Client: A phenylalanine on a loop stands out in this mostly helical site on Imm1, a Streptomyces immunity protein.

The target is: MFEIRVICDPADADRVTAALTTAFAIGDARRYPTRDGKRTRLYLAADHHPAPKDWPTPEQAYASAPSINSEIGWTACTLATAECFTELDREFYLRKAALLDRIALLDEPAGTDGDATDTAFAAAVYLLDIDQPGVICDPRAYVRQQYARLHDQ

My starting minibinder is: MYRRFLFLLKFIDFFIEEKSFGGDFSKEFFEEAKFILYEMLKNEDDEEIRDAILSLIKFLEKFQEYHLK

Modelled complex:
């Protein structure tokens, strides 16, 4: 739980609140004028959108995953054997996004430049664009959930 | 370190886009891309990663054949 504080023009307050509600679970919202009366102060109680309680942790999602090296090999081989000018299937993008998520999880403790994190996030968003699910909180959490379901089959 | 894996996956991403939509590539581009992959192969000891690099080299040769005809 955290609080978001915004100072903006009164004409922007609804748009700013709507954008923040898309990004976060917004609870109580309060508005007050600034001391000079020219702008509005927004105080928004916020939290992250909850992932469903039964969505897996990274450890749960990847417990039965092949090695990172093996998945790199599969990704490369799949690209190489696909016919030119054809689209790859959803399984390819799911497994690539999961692989990038696993690489990012290993890289993030060192925290060097964020490149692995950004790459994993982009791959996760691409899977969301394919699936267009109705409700989403965290693209990388979605990848983990979908990957775990793939291995349940 | 996992940085070389990230490079390979970004390399794959580039060619996924170009494979689907087509790009304008010179012969020199394909030769430079293959050179980079052969240099990585020289320094790689892991058989699975070596096979991945070899697969990408084969892909480039196949893609070059279609693209430059």
């Amino acid at each position: 739980m955290f609080e978001i504080r915004v100072i903006c023009d009164p004409a922007d307050a609804d748009r700013v609140t709507a954008a923040l509600t898309t990004a976060f679970a917004i609870g109580d919202a309060r508005r007050y004028p600034t001391r000079d009366g020219k702008r509005t102060r927004l105080y928004l109680a916020a939290d992250h959108h909850p992932a469903p309680k039964d969505w897996p942790t990274p450890e749960q999602a990847y417990a039965s995953a092949p090695s990172i090296n093996s998945e790199i090999g599969w990704t490369a081989c799949t690209l190489a054997t696909a016919e030119c000018f054809t689209e790859l299937d959803r399984e390819f993008y799911l497994r690539k996004a999961a692989l990038l998520d696993r690489i990012a999880l290993l890289d993030e403790p060192a925290g060097t430049d964020g490149d692995a994190t950004d790459t994993a996030f982009a791959a996760a968003v691409y899977l969301l664009d394919i699936d267009q699910p109705g409700v989403i909180c965290d693209p990388r959490a979605y990848v983990r959930q979908q990957y775990a379901r793939l291995h349940d089959q | 370190m996992y940085r070389r894996f990230l490079f390979l996956l970004k390399f794959i991403d580039f060619f996924i886009e170009e494979k689907s939509f087509g790009g304008d590539f010179s012969k020199e581009f394909f030769e430079e891309a293959k050179f980079i992959l052969y240099e990585m192969l020289k320094n790689e000891d892991d058989e699975e990663i070596r096979d991945a690099i070899l697969s990408l080299i084969k892909f480039l040769e196949k893609f070059q054949e279609y693209h430059l005809k």

How do they meet?

Consultant: All the structures and outcomes here are computed, with nothing measured. That phenylalanine, the target's F85, meets the binder's K19 and Y66. The binder's first and third helices lie along target I72, A76 and L79, and the first also reaches K96, L99, L100 and D115. Every position we discuss up to 66 is the binder's, and from 67 onward the target's. Each mutant is compared with the template, the best design so far.

Client: What does Y2M/S20W/E48S/L56P do?

Consultant: It is predicted to be very harmful. Y2 rests on target L106, E48 on N69 and S70, and L56 on A76, while S20 grazes T86. The mutant has no reliable placement. Proline may disrupt the third helix, but these changes cannot be separated.

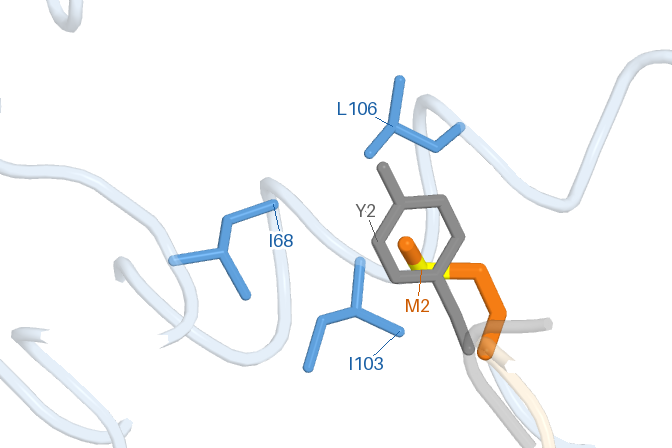
Y2M near target I68, I103 and L106, with the old side chain gray, the new one orange and target residues blue. Only one of the repeated predictions is pictured each time, with dashes for its possible hydrogen bonds; only those that persist from model to model count as bonds in the text.

Client: And L56F/K62I?

Consultant: The calculation strongly disfavors it, and finds no dependable binding mode. Phenylalanine may crowd target A76, and isoleucine cannot replace K62's hydrogen bond to the A80 backbone.

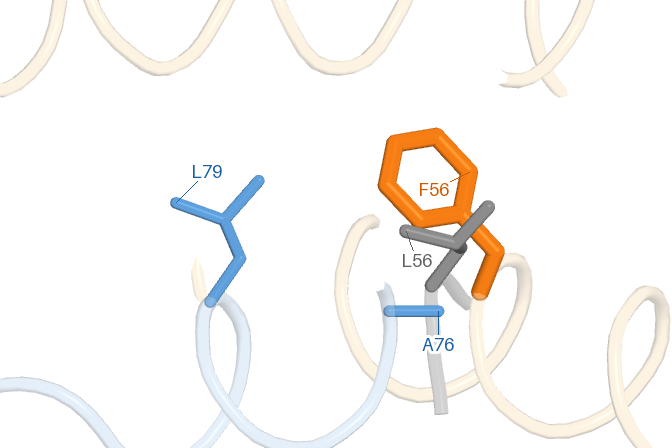
L56F beside target A76 and L79.

Client: How about I12Y/F59L?

Consultant: The modelled interface deteriorates sharply. In the template, I12 fits against target T75, A76 and L79, and F59 covers L79 and A80. The mutant's position is uncertain, perhaps because enlarging one side chain and shrinking the other spoils their shared patch.

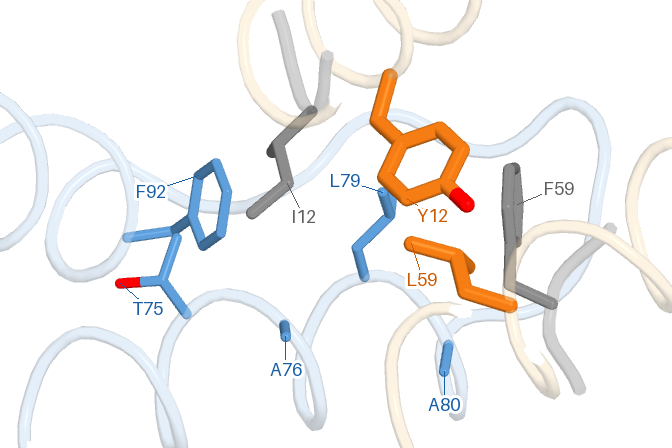
I12Y/F59L laid onto the earlier design's pose, with target T75, A76, L79, A80 and F92.

Client: K10R?

Consultant: It is inferior by the score. Arginine keeps the salt bridge to target D115 and trades packing on T119 for a hydrogen bond. Those contacts don't explain the decline.

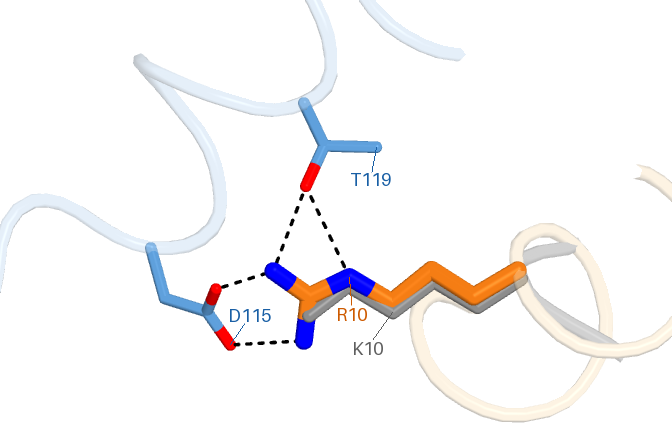
K10R with target D115 and T119.

Client: What happens with L56V?

Consultant: That change is predicted to be harmful. Valine still touches target A76, and Y2 and R3 gain contacts, but F5 leaves I68. Being shorter and less suited to helices, valine may support the interface less well.

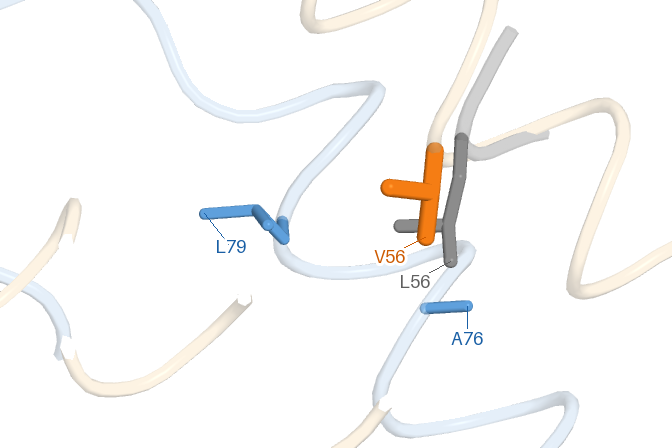
L56V next to target A76 and L79.

Client: And I49M?

Consultant: The calculation disfavors it. Methionine meets target N69 and I72 as isoleucine does, while the distant K19 stops packing on A82. Its flexibility could be the cost, though the contacts give no clear cause.

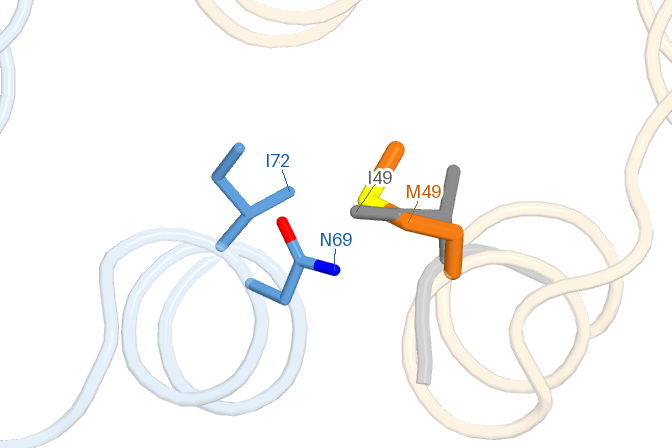
I49M against target N69 and I72.

Client: What about I12Y/K19D?

Consultant: It is far inferior by the score, with no trustworthy pose. Tyrosine may again be too large beside target A76. Aspartate is also short for K19's role of packing on A82 and C84 and hydrogen bonding to the loop's backbone.

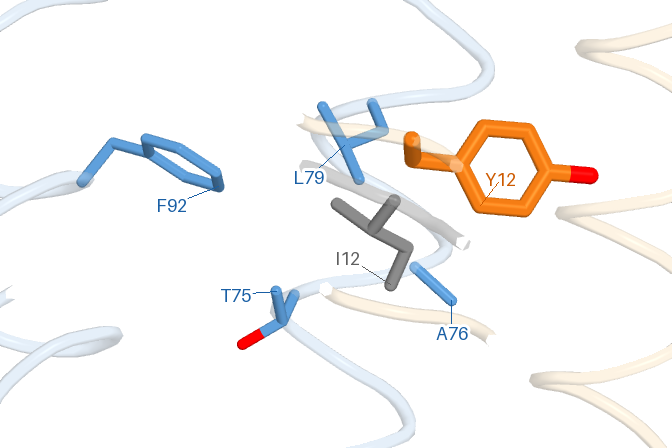
I12Y among target T75, A76, L79 and F92.

Client: S20Q?

Consultant: The modelled interface improves, so this becomes the template. Serine grazes target T86, whereas glutamine brushes E87 and Y93, and K19 loses its bond to the E83 backbone. Longer polar reach may help, but such light contacts explain little.

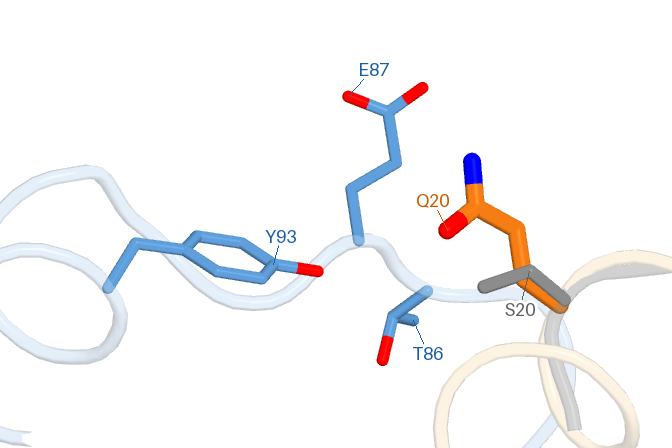
S20Q near target T86, E87 and Y93.

Client: How does F5R/K19R/D46F/E48M fare?

Consultant: It is heavily disfavored by the calculation, and its placement is unresolved. It alters F5's packing on target I68 and I72, K19's hold on the loop, and the polar pair D46 and E48 at N69. Any of these could matter.

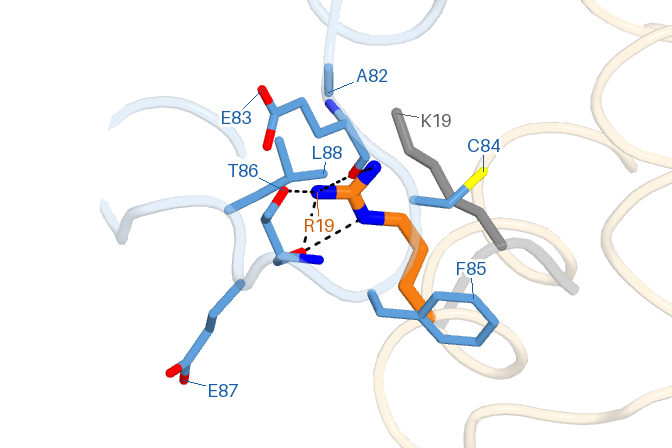
K19R along target A82, E83, C84, F85, T86, E87 and L88.

Client: And K19H?

Consultant: It is predicted to be harmless, with no real gain, so the template stays. Histidine gives up target A82 but keeps C84, touches L79 and hydrogen bonds to the E83 and T86 backbones. The loop apparently accepts different partners.

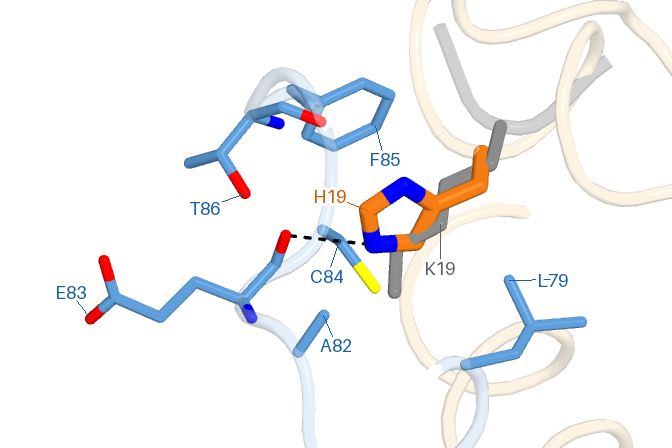
K19H with target L79, A82, E83, C84, F85 and T86.

Client: What does F5Q/I49L do?

Consultant: It is superior by the score, and both changes join the template. Glutamine stays on target I72 and exchanges packing on I68 for a hydrogen bond to N69. Leucine keeps isoleucine's partners, N69 and I72. L8 and L9 also reach I72, although R3's salt bridge to D113 disappears. Better coverage of N69 and I72 may explain the gain, which belongs to the pair.

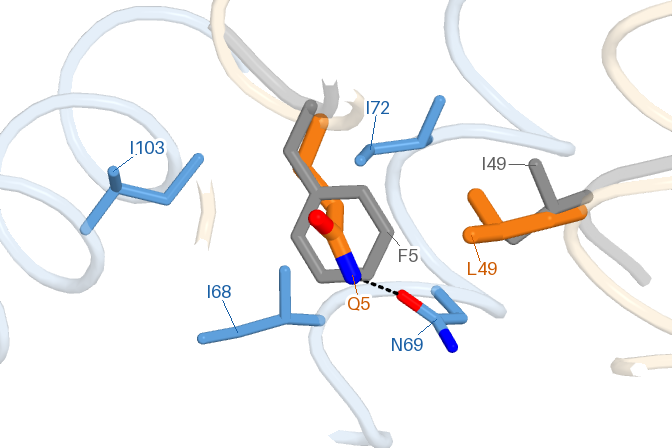
F5Q/I49L with target I68, N69, I72 and I103.

Client: E48R/A52L?

Consultant: The modelled interface deteriorates badly. E48 hydrogen bonds to target S67 and the S70 backbone, whereas arginine merely skims N69. Leucine adds N69 to alanine's contact with I72, but L8 leaves I72 and I12 leaves T75 and L79. Lost bonds and crowding are both plausible causes.

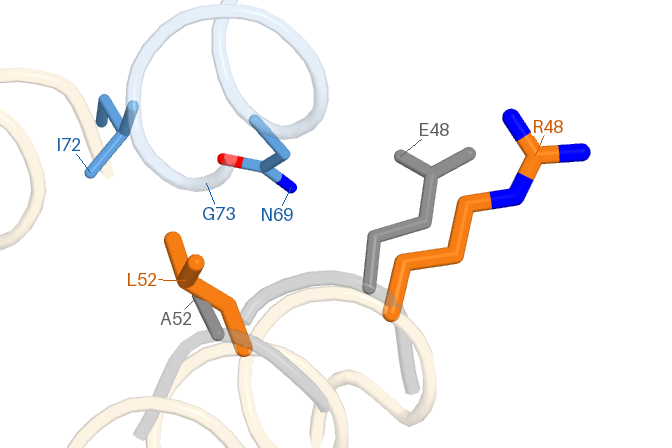
E48R/A52L near target N69, I72 and G73, with the old binder laid onto the new pose.

Client: How about I16E?

Consultant: The score is essentially level, and I16 stays. Glutamate still lies against target L88, F92 and Y93, swaps K96 for L79, and hydrogen bonds to Y93. That bond may offset the cost of a charge among nonpolar neighbors.

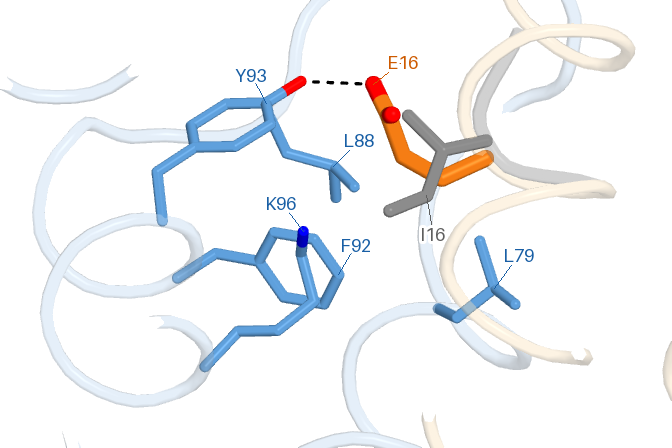
I16E among target L79, L88, F92, Y93 and K96.

Client: And K19Y/E48R/L49Y/L56Y?

Consultant: This mutant is predicted to be very harmful. Y19 holds target C84 and F85, but R48 loses S67 and S70, Y49 loses I72, and Y56 hardly meets A76. I12 also leaves T75 and A76, suggesting that the added bulk props the helices away.

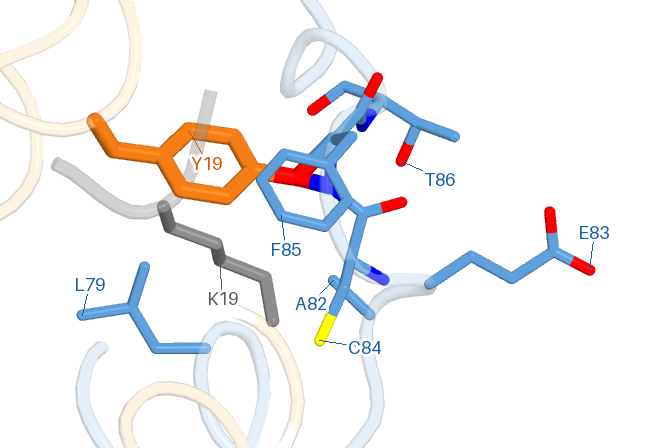
K19Y beside target L79, A82, E83, C84, F85 and T86.

Client: L9M?

Consultant: It is predicted to be harmless but no better, so L9 remains. Methionine keeps target I72, L99 and L100 and adds K96, while I12 loses L79. A similarly sized nonpolar chain seems to do the same job.

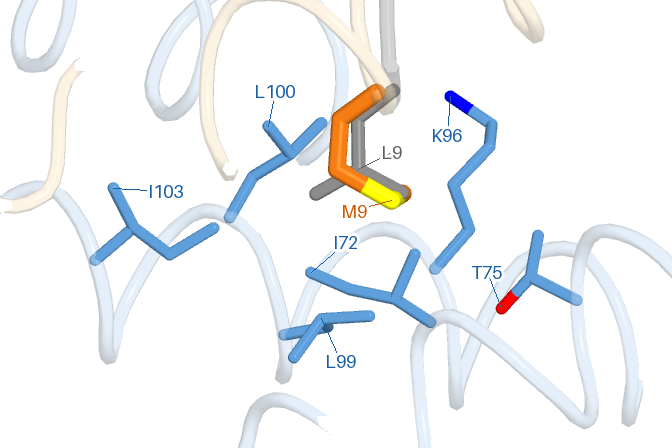
L9M with target I72, T75, K96, L99, L100 and I103.

Client: What about Y2N/I12L/K19L/Q20K?

Consultant: The calculation disfavors it. N2 only brushes target L106, where tyrosine packs, and L19 loses the bond to A82's backbone. L12 keeps isoleucine's partners, and K20 bonds to Y126 where Q20 bonds to Y93. E48 also loses its S70 backbone bond. No single cause stands out.

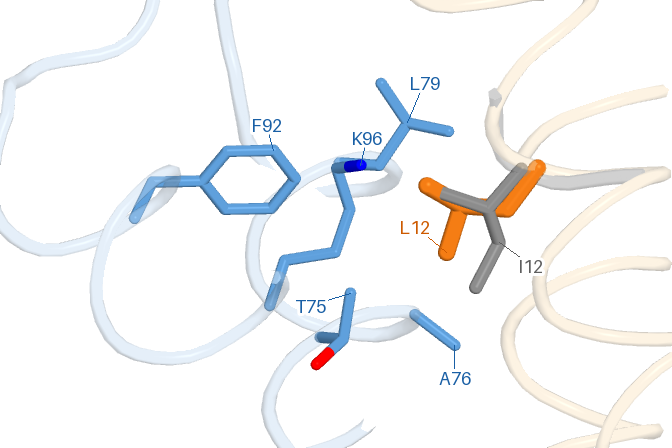
I12L against target T75, A76, L79, F92 and K96.

Client: And L8F/L9E/Q20E/F59L?

Consultant: It is much inferior by the score. F8 adds target A76 to its contact with I72, E20 keeps the Y93 bond, and L59 still meets L79 and A80. E9 gains a salt bridge to K96, but puts a charge against I72, L99 and L100, which may cost more than the bridge returns.

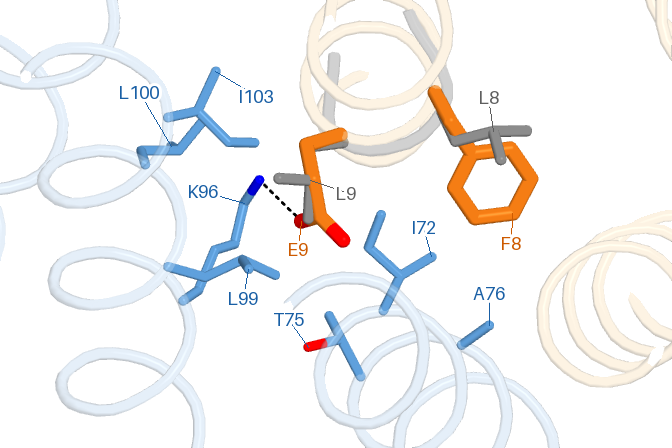
L8F/L9E with target I72, T75, A76, K96, L99, L100 and I103.

Client: How does D13N/K19M/F21G/G23F fare?

Consultant: It is predicted to be helpful, and becomes the template. N13 replaces the salt bridge to target K96 with a hydrogen bond. M19 packs on F85 in place of lysine's loop contacts, while binder K62 picks up the A82 backbone and C84. F21 only grazes F85 beforehand, and neither G21 nor F23 keeps a lasting contact. Reorganization around the loop may help, but no one change can take the credit.

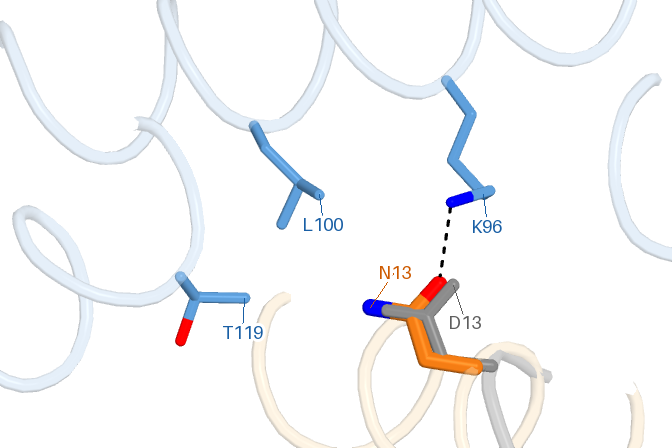
D13N near target K96, L100 and T119.

Client: What does L9Y/E48R/A52L/Y66F do?

Consultant: The modelled interface deteriorates greatly, and the binder shifts. Y9 adds target T75 and K96, and L52 adds N69, but R48 loses S67 and S70, and F66 lets go of C84 and F85. The larger side chains may displace the binder.

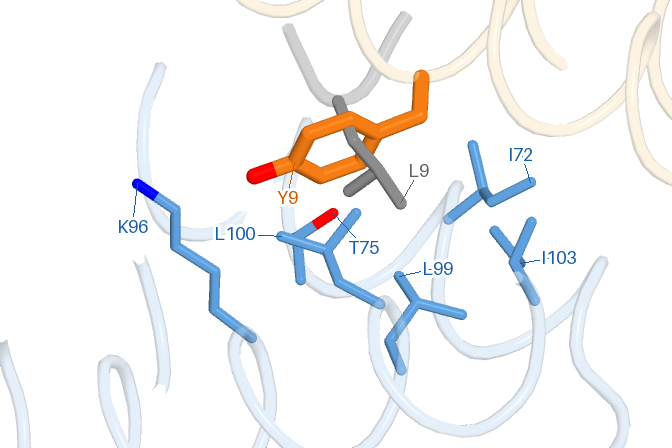
L9Y among target I72, T75, K96, L99, L100 and I103.

Client: Which design comes out best?

Consultant: The one carrying F5Q/D13N/K19M/S20Q/F21G/G23F/I49L. It is far superior to the start by the score, and its predicted interface is confident.

Its sequence is: MYRRQLFLLKFINFFIEEMQGGFDFSKEFFEEAKFILYEMLKNEDDEELRDAILSLIKFLEKFQEYHLK

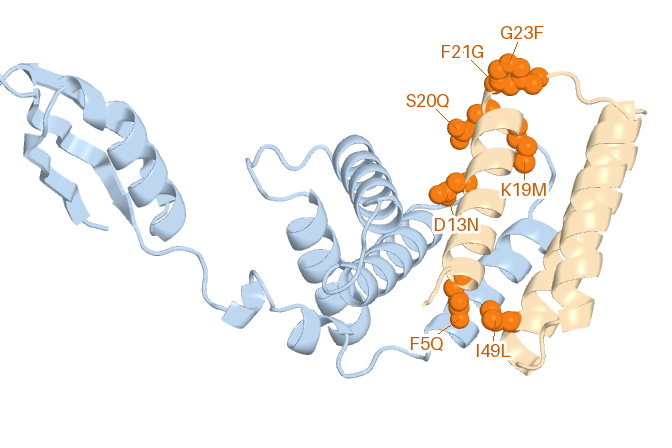
The final complex, with the target pale blue, the binder pale orange and side chains that differ from the start as orange spheres.

Client: So what does this target want?

Consultant: The predictions favor medium-sized nonpolar side chains in the center: binder L9 or M9 on target L99 and L100, I12 and L56 on A76, and L49 on I72, with a small A52 beside it and aromatic F59 over L79 and A80.

Around that center they favor polar partners: Q5 and D46 for N69, E48 for S67 and S70, K10 for D115, N13 for K96, and glutamine at 20. The target's loop is held by M19, F63 and Y66 on F85, and by K62 on the backbone nearby. Position 16 tolerates glutamate, and 19 accepts several kinds of side chain.

They argue against K10R, I49M and L56V, each tested alone. Mutants with aromatics at 9, 12, 49 or 56, a charge at 9, leucine at 52 or 59, or a replacement for E48 also do poorly, though those warnings rest on combined changes.